Interviewer: The target is a winged helix-turn-helix transcriptional regulator from Amphibacillus.

Target sequence: MTQLFDEQTIEKTIRLFKMLSDKTRLSIMLLIKEQEMNVSEISRALNMEQSAISHQLSALRSERLVKSRREKRSVFYSPNDQHVYDILTQVIDHALEDDCNHTYPSTKSH

Starting nanobody: DVQLQESGGGLVQAGGSLRLSCAASGSITSLRILGWWRQAPGKEREFVARIILNYIELLADSVKGRFTISIDSAENTLALQMNRLKPEDTAVYYCFAKSKRDYWGQGTQVTVSS

Modelled complex:
């Protein structure tokens, strides 16, 4: 039996990209990739209210894109999905390439 | 490929200031991560500061409040302002950039005497 299309995998993939299509969530993920951080530290780094950051962290955690651990009275967040982070970094690297309309070479024989 | 060249290192007394600069051969604002690492004699190279997407600044705990990282897009340089320097800041400081691959500068010596 050949299954050419897996609807559940497609839906999960779409949901992942929708989660990544937000500036605040993207910024949080990039920030905590470099070091584990709590809500206060993320809020200060992004110059945003802690309640807004906490809301976005809750969404990211429920999609298993970040993980958390408690230390005393603080909760620290870190990456939870290396494959997603690898994809994210590749997309960002592509977006940062020189925008002279030649992000990959078009070669003619000389 | 990106070539990175540091300048601004030298000898300074404890409590003093230095400003490091890093010139890049390509547009510095097109690099995903720009930063500074340092290596003291007999120690591993360690993170000092970085800017992600020209937007998110991170500094190592040991330098927070004393060091500032910035980009001068007009001069196409990355800077590290180092204030209230301590002998433990003595190290070779390396400019670092990342896009598709990692790029490192040659390093510049910073020596802080008491």
């Amino acid at each position: 039996m050949t299954q050419l299309f897996d609807e559940q995998t497609i839906e999960k993939t779409i949901r992942l990209f929708k989660m990544l299509s937000d500036k605040t969530r993207l910024s949080i993920m990039l920030l905590i990739k470099e070091q584990e951080m709590n809500v206060s530290e993320i809020s200060r780094a992004l110059n945003m209210e802690q309640s807004a950051i906490s809301h976005q962290l809750s969404a990211l955690r429920s999609e298993r894109l970040v993980k958390s651990r408690r230390e005393k009275r603080s909760v620290f967040y870190s990456p939870n999905d290396q494959h997603v982070y690898d994809i994210l970094t590749q997309v960002i690297d592509h977006a940062l390439e020189d925008d002279c309309n030649h992000t990959y070479p078009s070669t003619k024989s000389h | 490929d990106v070539q990175l060249q540091e300048s601004g290192g030298g000898l300074v007394q404890a409590g003093g200031s230095l400003r490091l600069s890093c010139a890049a051969s390509g547009s510095i604002t097109s690099l995903r991560i720009l930063g500074w690492w340092r290596q003291a004699p007999g120690k591993e190279r360690e993170f000092v500061a970085r800017i992600i997407l020209n937007y998110i600044e991170l500094l190592a705990d040991s330098v927070k409040g004393r060091f500032t990282i910035s980009i001068d897009s007009a001069e196409n340089t990355l800077a590290l302002q180092m204030n209230r320097l301590k002998p433990e800041d003595t190290a070779v400081y390396y400019c670092f950039a990342k896009s598709k691959r990692d790029y490192w500068g040659q390093g510049t010596q910073v020596t802080v005497s008491s």

Designer: Every structure and outcome here is a computer prediction, with no laboratory measurement behind it.

Interviewer: Numbering sequentially along each chain, the first step is Leu58Asp in the binder's CDR2. Summarise its consequence for binding.

Designer: Reduced binding is predicted. Neither version has a reliable placement on the target, so contacts cannot explain why. The starting design remains the template, our best design so far.

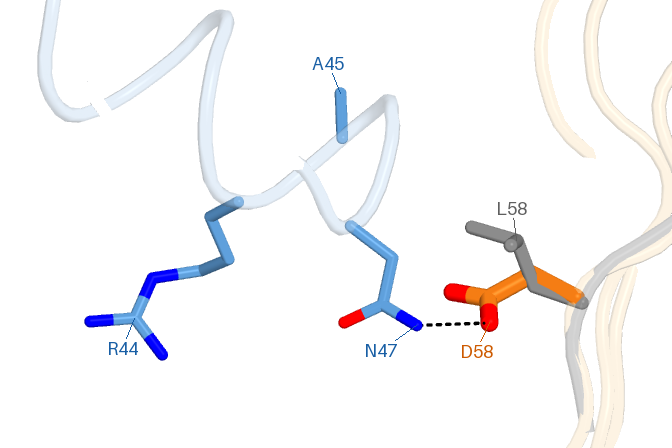
Leu58Asp near target Arg44, Ala45 and Asn47, with the old binder laid onto the new pose, the old side chain gray, the new one orange and target residues blue. In every panel, a dashed line is a polar contact in that particular model; the text follows the consensus of the predictions, so the two can differ.

Interviewer: Would Tyr55Phe, also in CDR2, hurt how this binder sticks?

Designer: Yes, it's predicted to hurt, so Tyr55 stays. The ring loses its hydroxyl, but with both poses uncertain, I can't tie that to a contact.

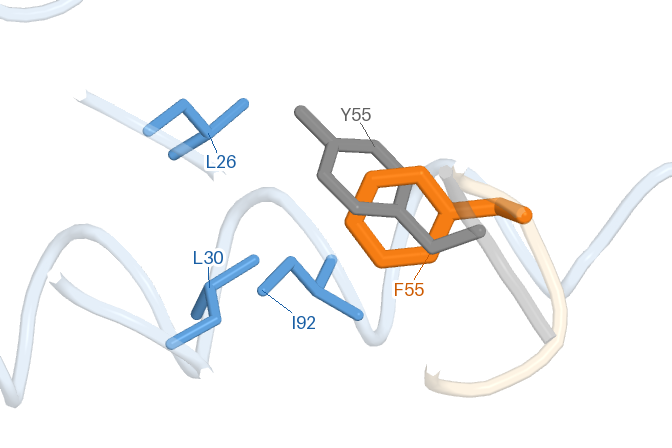
Tyr55Phe near target Leu26, Leu30 and Ile92, with the old binder laid onto the new pose.

Interviewer: Characterise the effect of Glu57Ile in the same loop.

Designer: Neutral: predicted binding is about the same. Trading an acid for a hydrophobic side chain leaves the placement unresolved, and the template keeps Glu57.

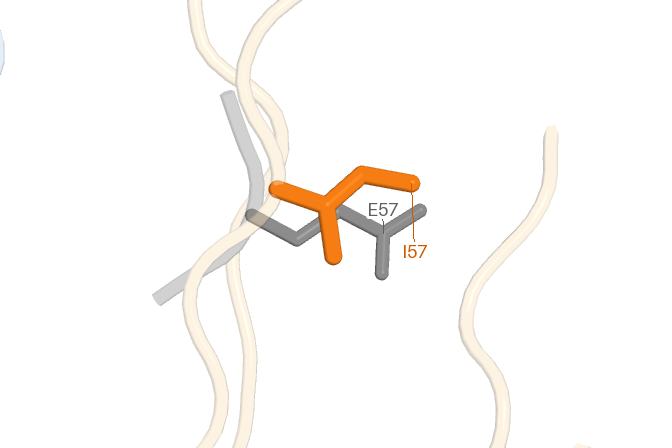
Glu57Ile, with no target residue close enough to be drawn.

Interviewer: What does Leu31Met, in the binder's CDR1, mean for binding?

Designer: Enhanced binding is predicted, and this becomes the template. The nanobody now takes a credible pose. Its more flexible Met31 only grazes target Leu96, so direct contact hardly explains the gain.

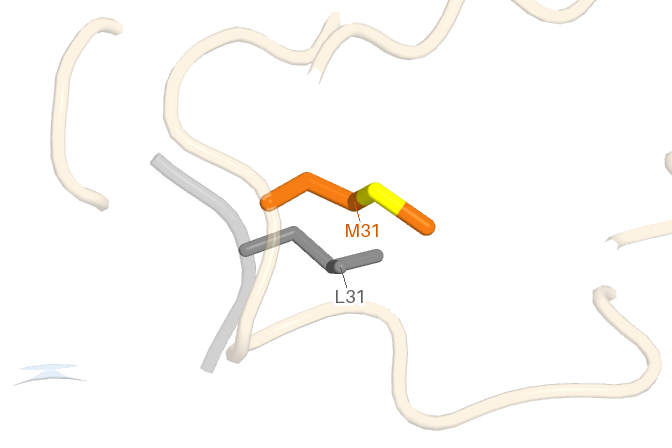
Leu31Met, with no target residue near enough to show.

Interviewer: Would Leu53Tyr in CDR2 weaken binding?

Designer: Yes, that's the prediction, so Leu53 stays. The leucine rests against target Ile92 and Leu96. Tyrosine instead meets target Leu30 and Ile92 and hydrogen-bonds to Lys33 and Glu34. The pose shifts, and although some new packing forms, binder Ile52 leaves target Leu30, while binder Arg32 leaves target Ile92 and nears the similarly charged Lys33. The larger ring may cost more through rearrangement than its hydrogen bonds repay.

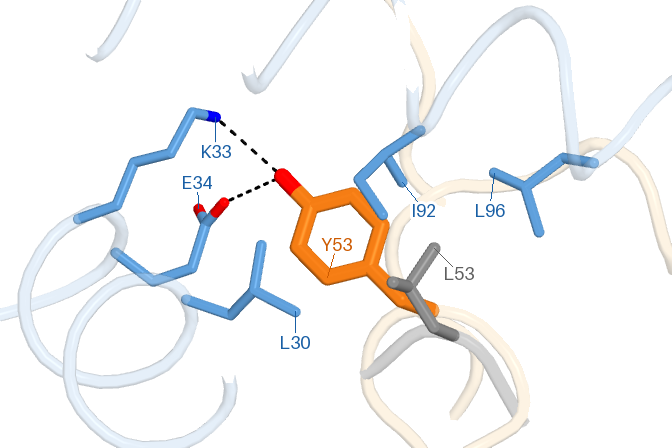
Leu53Tyr among target Leu30, Lys33, Glu34, Ile92 and Leu96.

Interviewer: How would you characterise Tyr55Asn?

Designer: Neutral: modelled binding is essentially unaltered, and the template stands. Tyrosine lies against target Lys23, whereas asparagine finds no lasting partner, and binder residues 52, 53 and 56 each lose some packing. The contacts don't explain why those losses are tolerated.

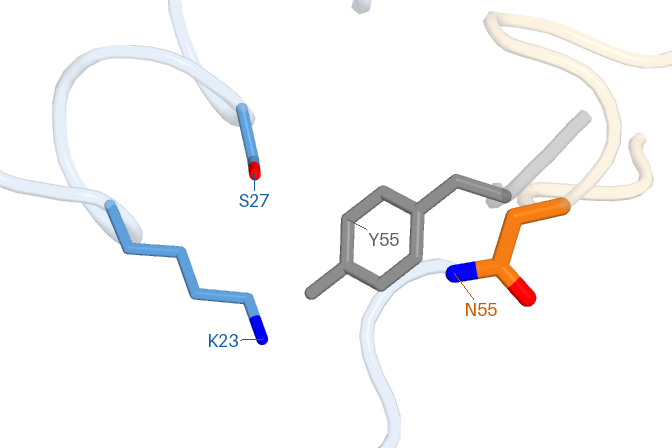
Tyr55Asn beside target Lys23 and Ser27.

Interviewer: Sum up the consequence of Ile52Met in CDR2.

Designer: Reduced binding is expected, so Ile52 stays. It nestles against target Leu30 and Leu31, and with methionine the pose becomes uncertain. Both residues are hydrophobic, which suggests that isoleucine's branched shape matters here.

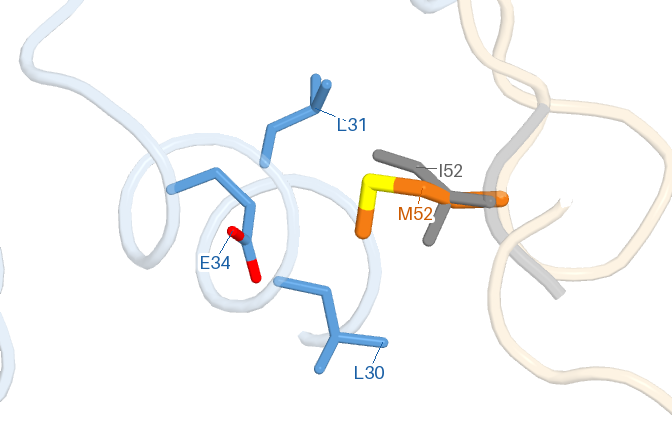
Ile52Met beside target Leu30, Leu31 and Glu34.

Interviewer: Would Arg32Met in CDR1 hurt?

Designer: Yes, it's predicted to hurt badly, and Arg32 is kept. Arginine lies along target Thr89, Ile92 and Leu96 and forms a salt bridge with Asp93. Methionine offers a long side chain without the charge, and no reliable pose remains, so the charged tip probably helps anchor the binder.

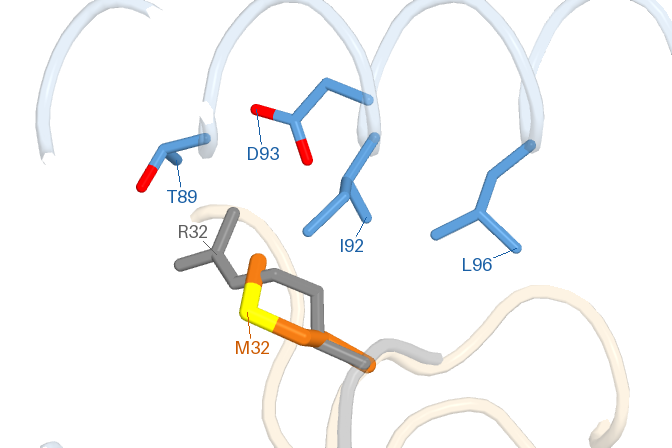
Arg32Met laid onto the earlier design's pose, near target Thr89, Ile92, Asp93 and Leu96.

Interviewer: Characterise Ile56Val in CDR2.

Designer: Unfavourable: predicted binding suffers, and the template is unchanged. Isoleucine fits against target Ser27, Leu31 and Leu46. Valine, one carbon smaller, leaves the placement in doubt, perhaps because it fills that patch less well.

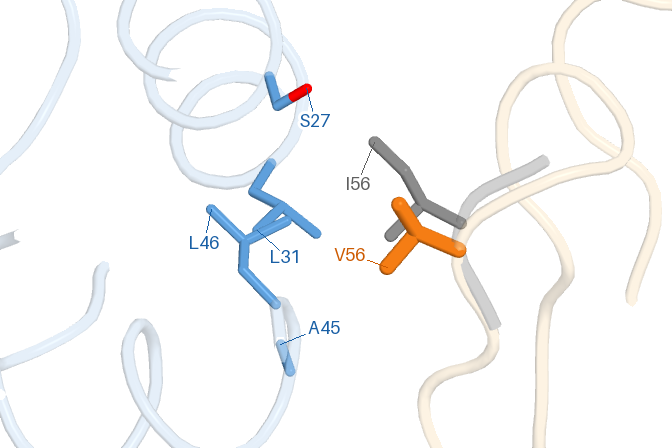
Ile56Val near target Ser27, Leu31, Ala45 and Leu46.

Interviewer: And the binding consequence of Ile56Gln?

Designer: Greatly reduced binding is predicted, with no dependable pose, so it is dropped. Glutamine has reach, but its polar amide probably pays a penalty for shedding water beside the target's leucines.

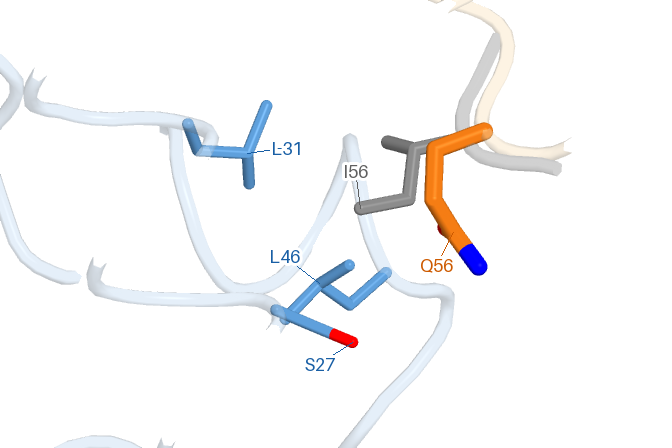
Ile56Gln laid onto the earlier design's pose, near target Ser27, Leu31 and Leu46.

Interviewer: Would Ile33Asn in CDR1 loosen the binder's hold?

Designer: Yes, a large loss is predicted, so Ile33 stays. It sits against target Glu34, and asparagine leaves the pose unsettled. Even a charged residue like glutamate has a hydrocarbon stem, which may suit isoleucine better than a small polar partner.

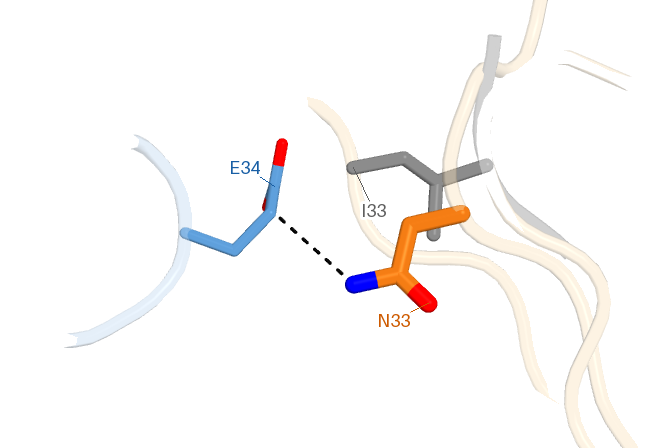
Ile33Asn beside target Glu34.

Interviewer: Describe the effect of Ile33Tyr.

Designer: Unfavourable: computed binding suffers, though less than with asparagine, and the template holds. The pose that brings this position against target Glu34 is again uncertain. Together, the variants suggest a need for a compact hydrophobic side chain.

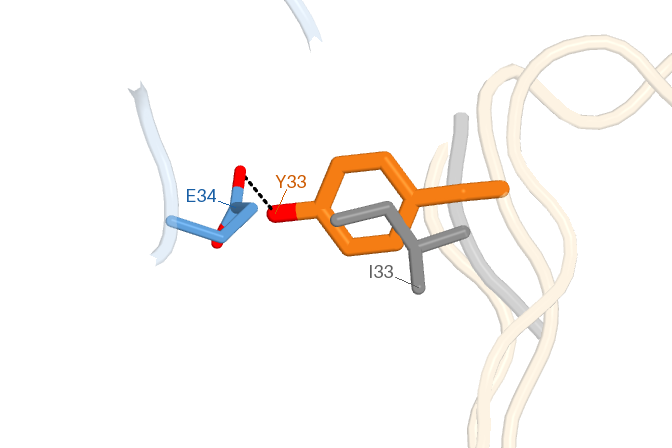
Ile33Tyr beside target Glu34.

Interviewer: Summarise what Ser30Arg in CDR1 does to binding.

Designer: Enhanced binding is predicted, making this the new template. Serine only brushes target Leu96, while arginine reaches target Asp98, packing against it and forming a salt bridge. Length and positive charge plausibly suit this acidic stretch. Binder Tyr55 also gains a hydrogen bond to target Ser27.

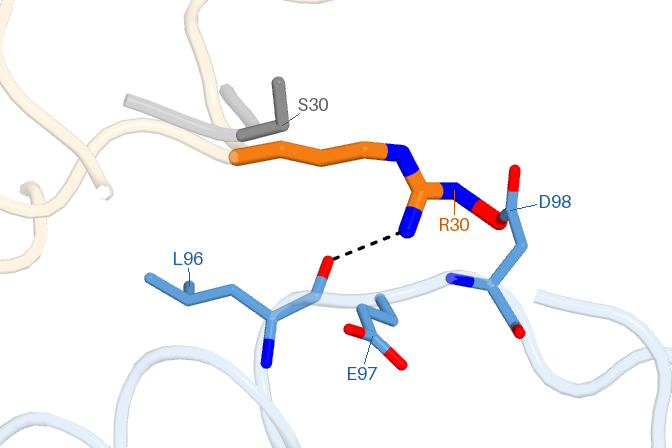
Ser30Arg near target Leu96, Glu97 and Asp98.

Interviewer: Would Leu58Asp hurt on this template?

Designer: No, the prediction shows no real effect, and Leu58 stays. Leucine touches target Leu31 and Gln35, while aspartate keeps only Leu31. Binder Arg32 and Arg50 lose packing, but new polar contacts may compensate: binder Arg50 hydrogen-bonds to the backbone of target Leu31, binder Tyr55 hydrogen-bonds to target Lys23, and binder Asp61 pairs with target Arg44. The same mutation is unfavourable in the first step, so its effect depends on the surrounding sequence.

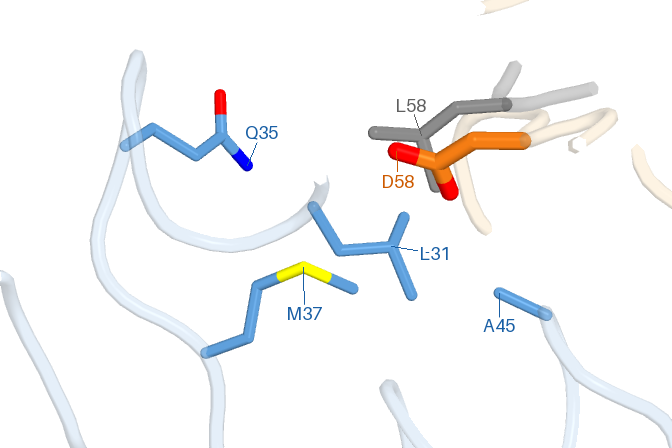
Leu58Asp near target Leu31, Gln35, Met37 and Ala45.

Interviewer: Characterise Leu53Val in CDR2 together with Asp102Lys in CDR3.

Designer: Neutral: predicted binding is about the same, and neither is carried forward. Valine keeps target Leu30 and Ile92 but loses Leu96, while binder position 102 has no stable contact either way. Binder Tyr55 switches its hydrogen bond from target Ser27 to Lys23, binder Ile56 gains target Leu30, and binder Arg30 loses its salt bridge. These shifts may cancel, but the mutations can't be judged separately.

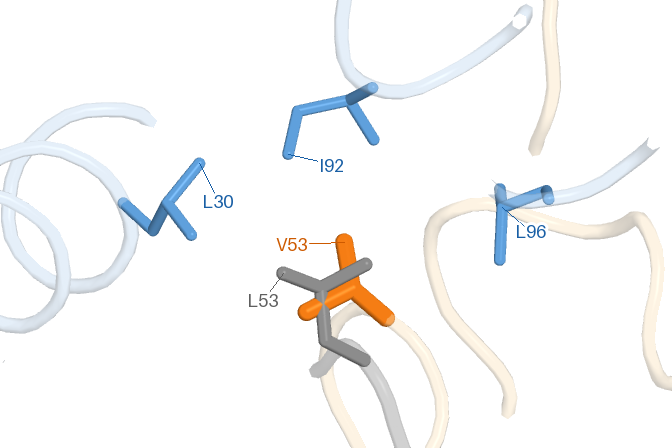
Leu53Val beside target Leu30, Ile92 and Leu96.

Interviewer: What is the consequence of Ile56Thr?

Designer: Sharply reduced binding is predicted, so Ile56 remains. In this template it contacts target Ser27 and Leu46, whereas threonine gives no trustworthy pose. Threonine is about the size of valine, so its larger setback hints that polarity adds to the cost of shortening.

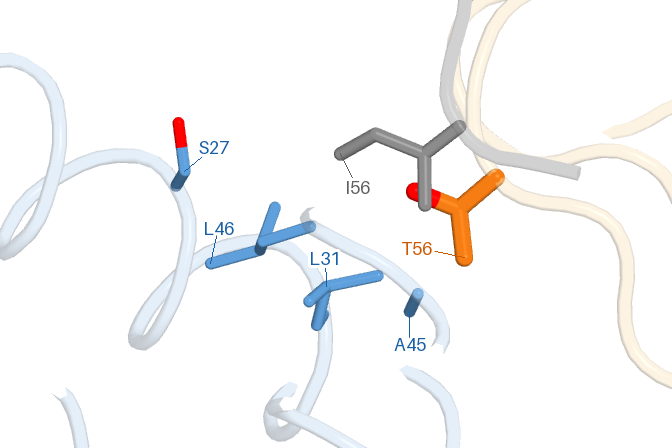
Ile56Thr near target Ser27, Leu31, Ala45 and Leu46.

Interviewer: Would Arg30Tyr hurt how the binder sticks?

Designer: Yes, it's expected to hurt, and it is set aside. Tyrosine leans on target Cys100, giving up arginine's packing and salt bridge with target Asp98. The ring's new contact apparently cannot replace that pairing.

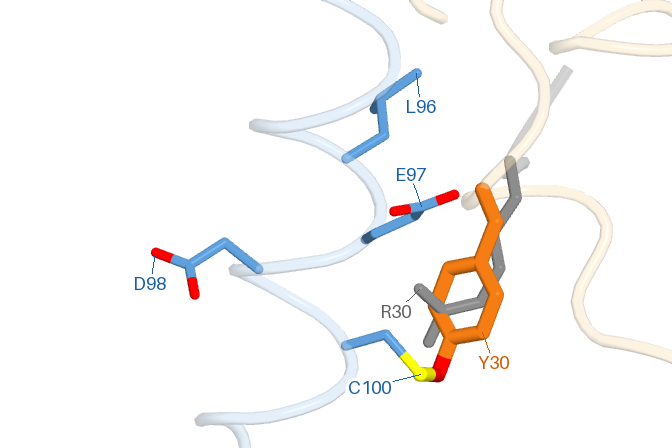
Arg30Tyr near target Leu96, Glu97, Asp98 and Cys100.

Interviewer: Characterise Arg30Lys in CDR1 combined with Arg50Lys in CDR2.

Designer: Favourable: modelled binding improves, and both enter the template. Lys30 keeps the salt bridge to target Asp98, without arginine's packing. Lys50 still rests on target Glu34, but trades a hydrogen bond to target Gln35 for a salt bridge with Glu34. That added charge pair could explain the gain, though neither mutation can be credited alone.

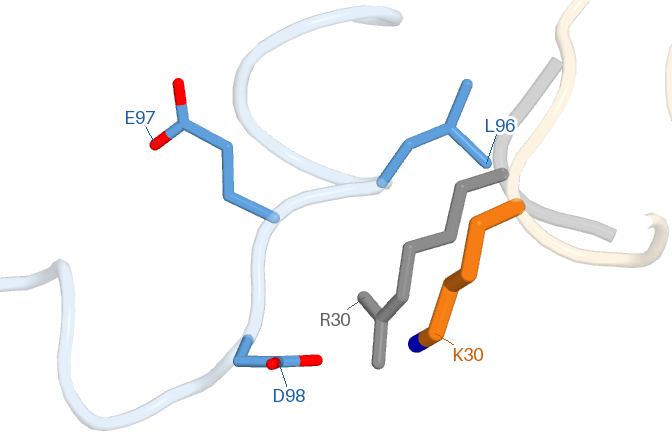
Arg30Lys near target Leu96, Glu97 and Asp98.

Interviewer: Summarise the binding consequence of Ile56Met.

Designer: Enhanced binding is predicted, and the template takes it. Methionine keeps isoleucine's contacts with target Ser27, Leu31 and Leu46 and adds Leu30, while binder Leu58 picks up target Met37. Set beside valine, threonine and glutamine, this suggests that the patch rewards reach and hydrophobicity together.

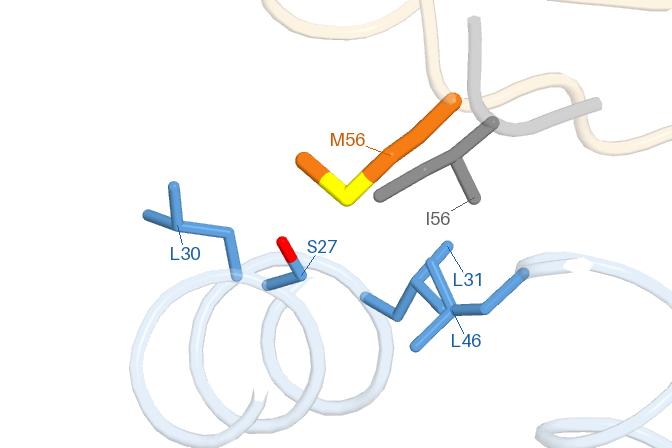
Ile56Met among target Ser27, Leu30, Leu31 and Leu46.

Interviewer: Which design comes out best overall?

Designer: The one carrying Ser30Lys, Leu31Met, Arg50Lys and Ile56Met. Its predicted binding is far better than the start's, although the modelled interface is only moderately certain.

Final sequence: DVQLQESGGGLVQAGGSLRLSCAASGSITKMRILGWWRQAPGKEREFVAKIILNYMELLADSVKGRFTISIDSAENTLALQMNRLKPEDTAVYYCFAKSKRDYWGQGTQVTVSS

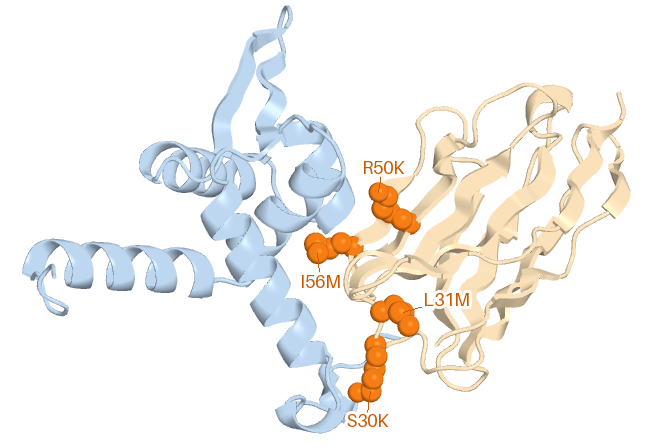
The whole final complex, with the target pale blue, the binder pale orange and side chains that differ from the start as orange spheres.

Interviewer: What does this target want from a binder?

Designer: The predictions favour a hydrophobic CDR2 surface centred on target Leu31. Binder Ile52, Met56 and Leu58 all meet that residue, with a branched side chain preferred at 52 and a long nonpolar one at 56. Binder Leu53 covers target Ile92, and binder Tyr55 meets target Lys23 and Ser27. In the binder's CDR1, Met31 and Ile33 are favoured, though their contacts explain little.

They also favour positive side chains facing the target's acids: binder Arg32 with target Asp93, binder Lys50 with target Glu34, and binder Lys100, which no step varies, with target Glu97. A long basic residue at binder position 30 can reach target Asp98, though that bridge is not among the final model's main contacts.

On the binder, the predictions argue most strongly against removing Arg32's charge or putting small or amide-bearing polar residues at 33 or 56. They also disfavour valine at 56, methionine at 52, and tyrosine at 30, 33 or 53.